Side-chain changes in a nanobody designed against a plasmid stabilization protein

The target was a plasmid stabilization protein from Planctomycetota.

Target sequence: MKVRLHNEAVVEAEEAARWYSKQQRGLGKEFTQELKRSLCSLRANPTRLPLLETAPRNVEVRRLLMARFPYKIIFEMIQNEVVVLAVAHGSRRPNYWLKRRSSTS

Starting nanobody, numbered sequentially along the chain: QVQLQESGGGLVQPGGSLRLSCAASGSTLSTNDVGWYRQVPGKERELVATIFRGGPKPFADSARGRFTISRGNAKNTVYLQMNNLKPEDTAVYYCWSFSRSGKQTFTWGQGTQVTVSS

All structures and effects described here came from computation, and none was measured experimentally.

The first design introduced F98Y/K103R/F106Y into CDR3 of the starting nanobody, the initial reference, and predicted binding was greatly reduced. Binder F98 had rested on target P70, K103 on target T54, and F106 on target P70, H89, G90 and S91. The variant could not be placed reliably. The added hydroxyl groups may have suited these close-packed sites poorly, but no single change could be blamed.

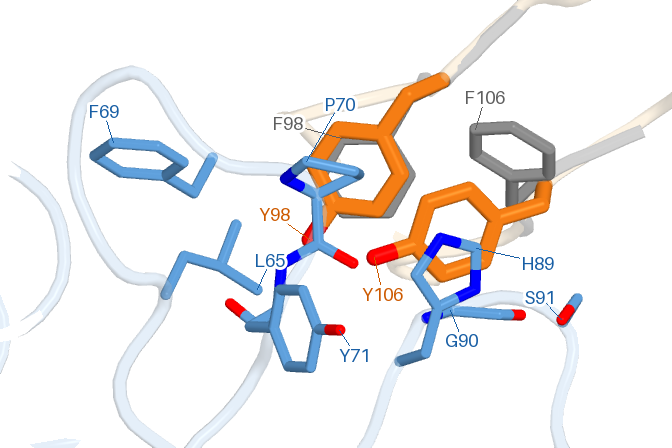
F98Y and F106Y overlaid on the reference pose near target P70, H89 and G90, with old side chains gray, new ones orange and target residues blue, as in all close-ups. Each close-up shows one of several predicted models, with close polar atoms joined by dashes; only those that persist from model to model count as bonds in the text.

The next design carried only P58Y, in CDR2, and its predicted binding was much weaker. The proline had only grazed target Q24, and with tyrosine no dependable complex emerged. So slight a contact did not explain the loss, although replacing a proline could have altered the loop's shape.

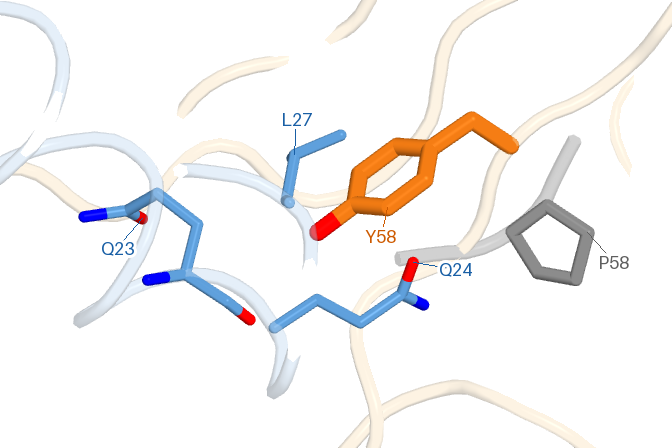
P58Y overlaid on the reference pose beside target Q23, Q24 and L27.

With F52V/F59E/F106Y, predicted binding fell sharply. In CDR2, binder F52 had lain against target R68, while F59 had touched target L27 and made a backbone hydrogen bond to target Q24. The variant's position was uncertain. Shrinking one ring, replacing another with a charge and adding a hydroxyl at binder position 106 could each have contributed.

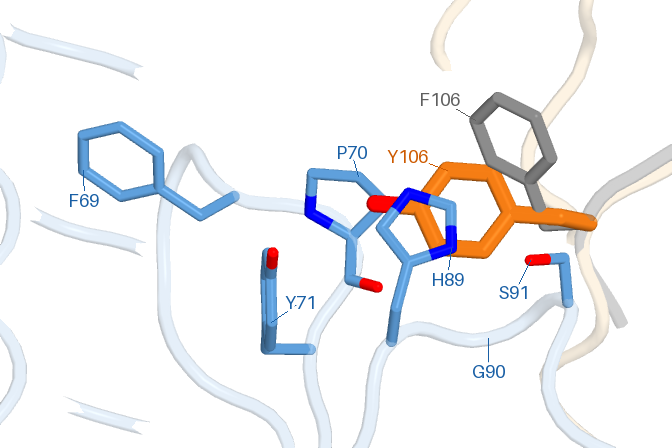
F106Y overlaid on the reference pose near target P70, H89, G90 and S91.

The combination F52K/P58S/F98W gave far weaker predicted binding. It altered the binder side chains facing target R68, Q24 and P70, respectively, and yielded no trustworthy arrangement. Lysine beside an arginine might have been repelled, but its effect could not be separated from those of the other changes.

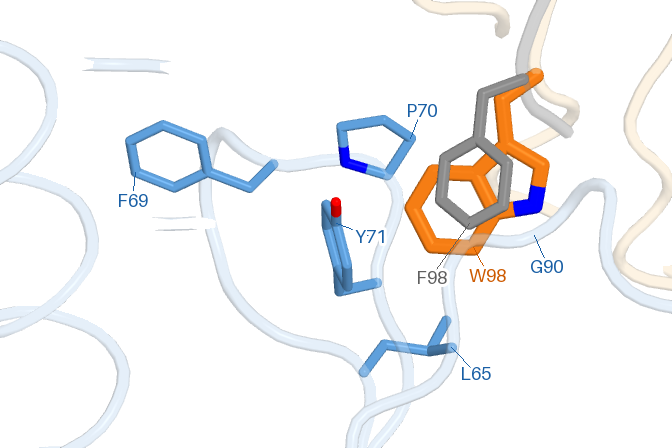
F98W overlaid on the reference pose among target L65, F69, P70, Y71 and G90.

Predicted binding was greatly reduced by F52I/F59V/K103R. The binder's aromatic rings against target R68 and L27 became branched aliphatic groups, and the residue against target T54 kept its positive charge. No reliable complex was obtained, so conserving hydrophobicity and charge was not sufficient in this combination.

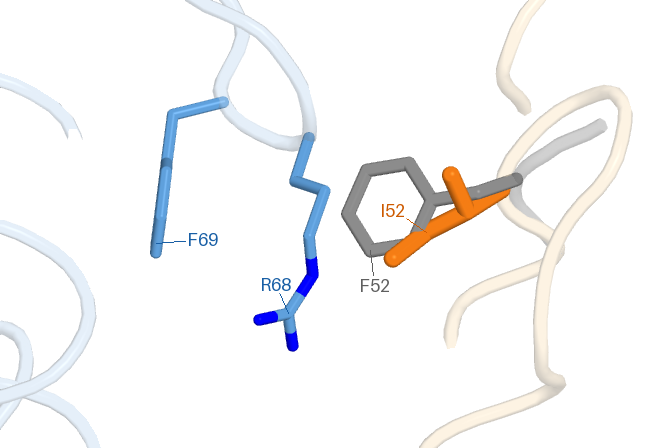
F52I overlaid on the reference pose next to target R68 and F69.

When F98W was made alone, predicted binding was improved. The phenylalanine had contacted only target P70, whereas tryptophan also reached target L65 and G90, suggesting that the larger ring filled this mostly nonpolar site better. Binder Y37 gained a hydrogen bond to target H89, and binder F52 extended to target F69 and P70. In exchange, binder Q104 left target R63 and binder F106 left target P70. This design became the reference, and its result implied that the earlier loss with F52K/P58S/F98W involved the CDR2 changes.

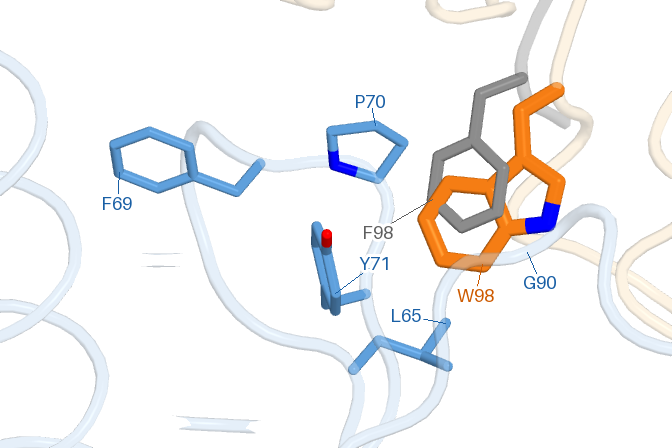
F98W among target L65, F69, P70, Y71 and G90.

Adding T31N/F52P/P58Y made predicted binding stronger. Binder position 31, in CDR1, had no persistent contact before or after. P52 kept the contact with target R68 but gave up target F69 and P70, while Y58 spread across target L27, R68 and F69, where the proline had reached only L27. Binder P56 now lay against target R68 and hydrogen-bonded to it through the backbone, although binder E44 no longer packed against target W19.

Since P58Y alone had greatly weakened the predicted binding of the starting nanobody, its effect apparently depended on the surrounding residues. Removing the ring at binder position 52 may have made room for one at 58, but no design isolated this. All three changes joined F98W in the new reference.

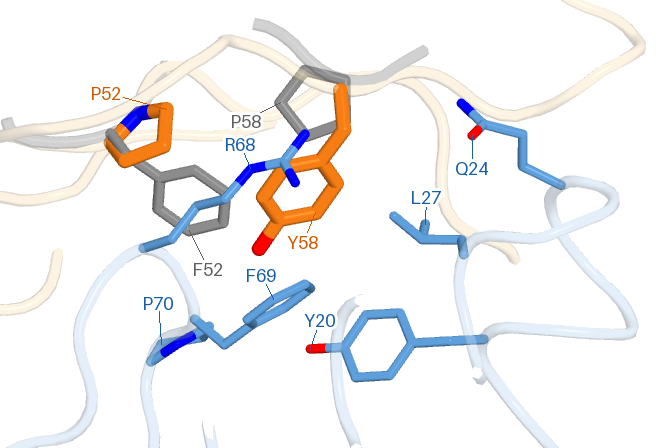
F52P and P58Y near target L27, R68, F69 and P70.

The design with P56K/G102E/F106Y showed a large reduction in predicted binding. Binder P56 had held target R68, G102 in CDR3 had been at the fringe of target E53 and R63, and F106 had covered target H89, G90 and S91. No credible placement was found. Like charges near R68 or E53 were possible causes, as was F106Y, which was again accompanied by other changes.

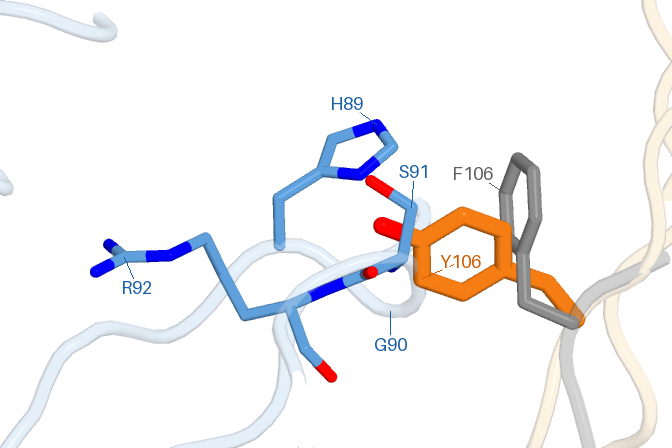
F106Y overlaid on the reference pose beside target H89, G90, S91 and R92.

On its own, P56D made predicted binding much weaker. An aspartate near target R68 might have been expected to form a salt bridge, yet it made no lasting contact. The proline's packing and backbone hydrogen bond disappeared, and binder Y58 also lost R68. The proline's rigid ring probably shaped CDR2 around the arginine in a way that an opposite charge could not.

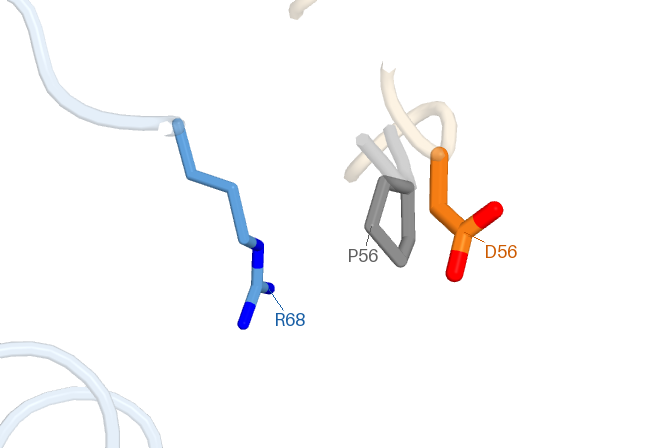
P56D with target R68.

A large drop in predicted binding followed G54E/Y58A/F106V. Binder position 54, in CDR2, remained marginal to target R68. Alanine merely brushed target Q24 and L27, giving up the tyrosine's broad coverage, and valine lost target H89 while keeping G90 and S91 and forming a backbone hydrogen bond with G90. Binder K103 and Q104 gained backbone hydrogen bonds to target K72, but the bonds from binder P56 to target R68 and binder R100 to target F69 were lost. The new polar contacts apparently could not compensate for the lost aromatic surface and bonds.

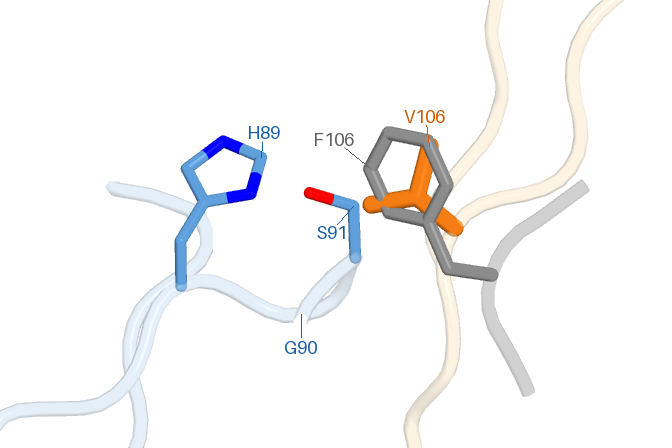
F106V beside target H89, G90 and S91.

For Y58N/R100W/Q104E, predicted binding was greatly reduced. Besides removing the ring at binder position 58, this design replaced two polar CDR3 residues that lay against target L65. R100 had hydrogen-bonded to the backbone of target M66 and F69, and Q104 to target E53. The complex could not be modelled with confidence. Tryptophan lacks arginine's array of hydrogen-bond donors, and glutamate would face a like charge, so several causes were plausible.

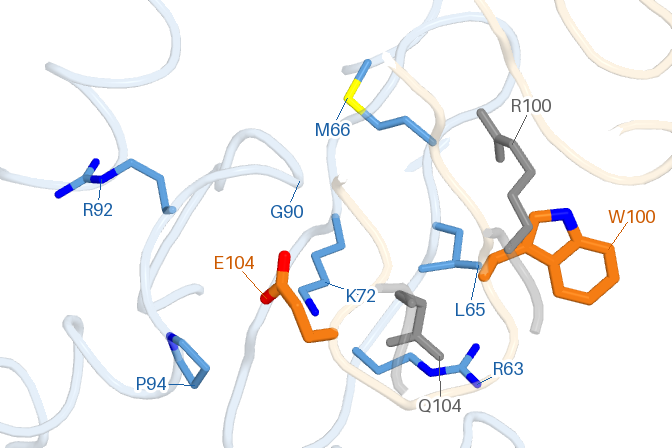
R100W and Q104E overlaid on the reference pose near target R63, L65, M66 and K72.

The changes P52D/W98E/R100W led to much weaker predicted binding. In the reference, binder P52 touched target R68, and W98 was nestled among target L65, P70, Y71 and G90. The variant had no well-defined position. Burying a glutamate in that site would probably be costly, although the loss of binder R100 or P52 may also have mattered.

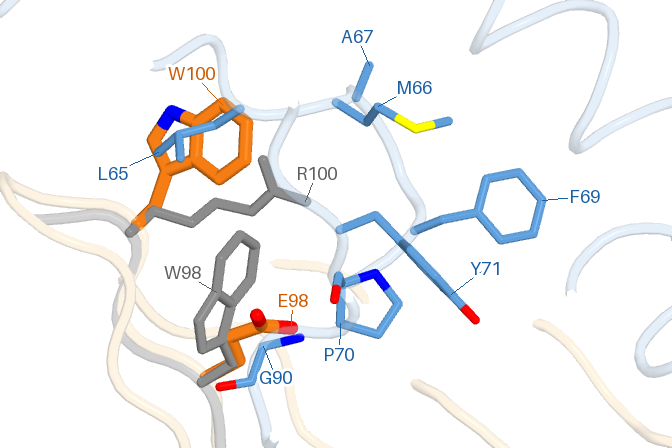
W98E and R100W overlaid on the reference pose near target L65, M66, F69 and P70.

Predicted binding was essentially unchanged by G54D. Like the glycine, the aspartate made only glancing contact with target R68, and so probably lay too far out for its charge to count. The change was not retained, but it suggested that the similar G54E had not been the main liability in G54E/Y58A/F106V.

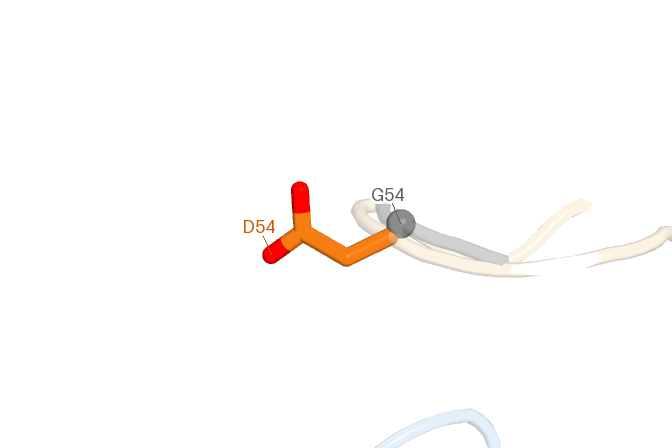
G54D, with no target residue near enough to be drawn.

The single change W96F, at the base of CDR3, greatly reduced predicted binding. Tryptophan had rested on target P70, whereas phenylalanine kept no consistent contact. Binder P56 lost its hydrogen bond to target R68, binder Y58 its packing on R68, and binder Q104 its hydrogen bond to target E53. These scattered losses suggested that the larger ring helped to seat both CDR2 and CDR3.

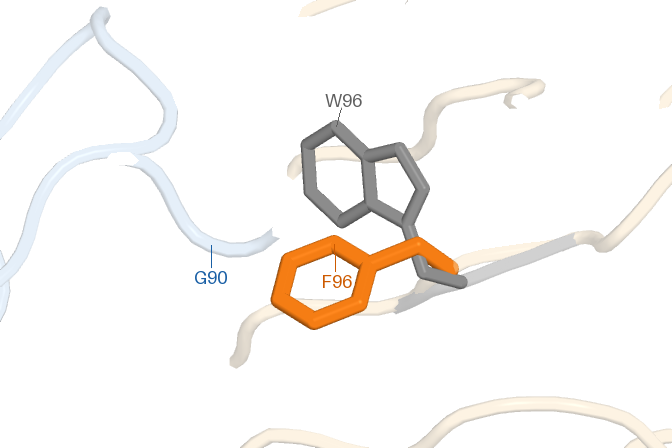
W96F near target G90, with the reference binder overlaid on the new pose.

Predicted binding was far weaker with D33E/P56K/F59V. Binder D33, in CDR1, had only skimmed target R68, F69 and P70, while P56 and F59 had made backbone hydrogen bonds to target R68 and Q24, respectively. No dependable arrangement remained. The result fitted a need for proline at binder position 56, as P56D had suggested, without clearing the other changes.

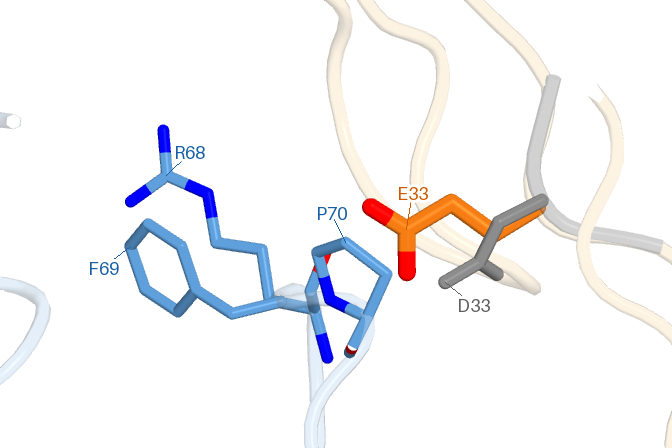
D33E overlaid on the reference pose near target R68, F69 and P70.

R100G alone caused a large reduction in predicted binding. Glycine removed the side chain that had lain along target L65 and bonded to the backbone of target M66 and F69, and the variant could not be positioned reliably. Arginine probably anchored CDR3 by combining a nonpolar stem with a hydrogen-bonding tip, though glycine's flexibility may have added to the loss.

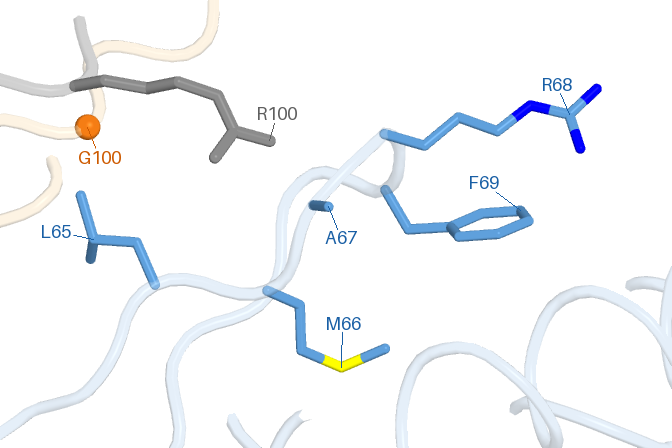
R100G overlaid on the reference pose alongside target L65, M66 and F69.

With Y58F, predicted binding stayed about the same. Phenylalanine preserved the contacts with target L27, R68 and F69 and also touched target Y20. The ring, rather than the hydroxyl, therefore appeared to do the work. The reference kept its tyrosine.

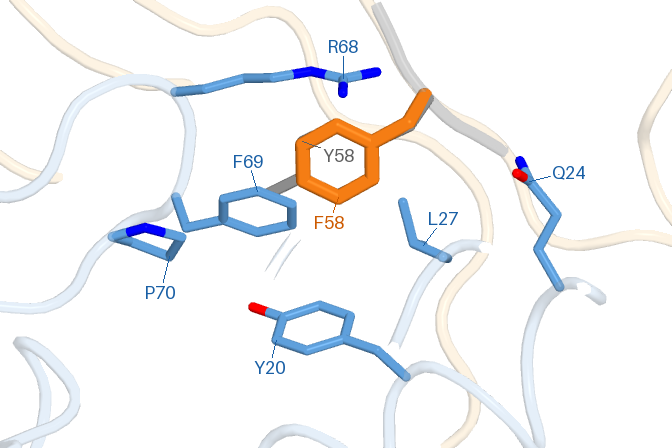
Y58F among target Y20, L27, R68 and F69.

The design carrying D33F/Y58Q/Q104E had greatly reduced predicted binding. Binder F33 packed against target R68, F69 and P70, which the aspartate had hardly reached, and Q58 traded the ring's contacts for a hydrogen bond to the backbone of target R68. E104 left target E53 and L65 for a salt bridge with target K72, and binder W108 gained contact with target S91. However, binder P56 let go of target R68, and binder R100 lost its bond to target F69. The new interactions seemed to have displaced more valuable ones.

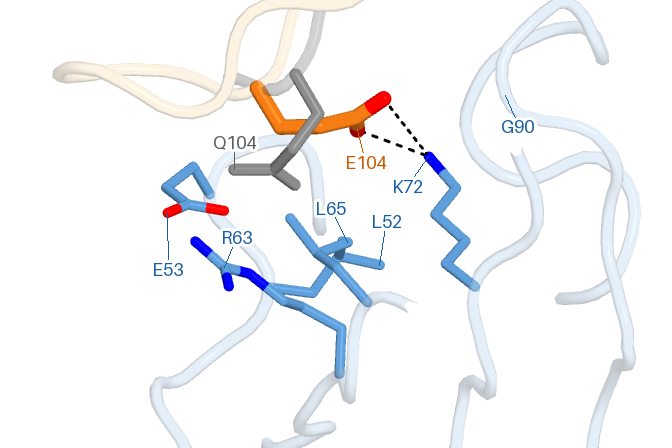
Q104E near target E53, R63, L65 and K72.

The best design overall was thus T31N/F52P/P58Y/F98W, with a confidently modelled interface and much stronger predicted binding than the starting nanobody.

Final sequence: QVQLQESGGGLVQPGGSLRLSCAASGSTLSNNDVGWYRQVPGKERELVATIPRGGPKYFADSARGRFTISRGNAKNTVYLQMNNLKPEDTAVYYCWSWSRSGKQTFTWGQGTQVTVSS

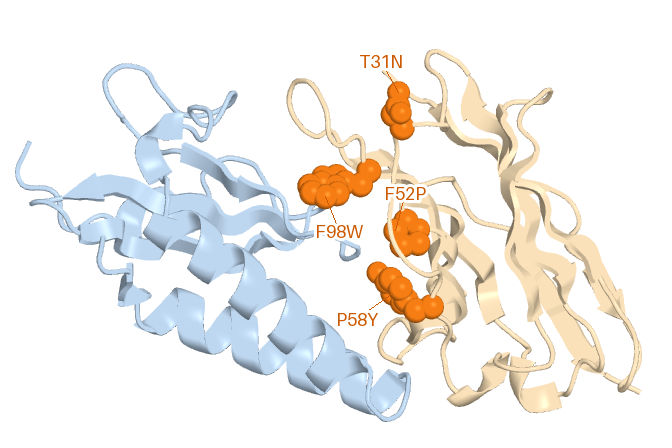
The whole final complex, with the target pale blue, the binder pale orange and the side chains that differ from the start as orange spheres.

Taken together, the predictions favored a binder that covered the target's surface from L65 to Y71. Single changes supported tryptophan at binder positions 96 and 98 against target P70, arginine at 100 along the target backbone, and proline at 56 against target R68. With proline at binder position 52, either tyrosine or phenylalanine at 58 suited target L27, R68 and F69. Phenylalanine at binder position 106, over target H89 to S91, and glutamine at 104, bonded to target E53, were also favored, though only on evidence from combined changes. Binder Y37, E44, L47 and D61 in the framework, never varied, completed the interface with F59 along target W19, K22, Q23 and Q24.

The predictions argued against shrinking the aromatic anchors, stripping the side chain from binder position 100, or giving up close packing for charge pairing. Acidic residues placed near target R68 brought no predicted gain, and new polar contacts with target K72 appeared only in designs with much weaker predicted binding.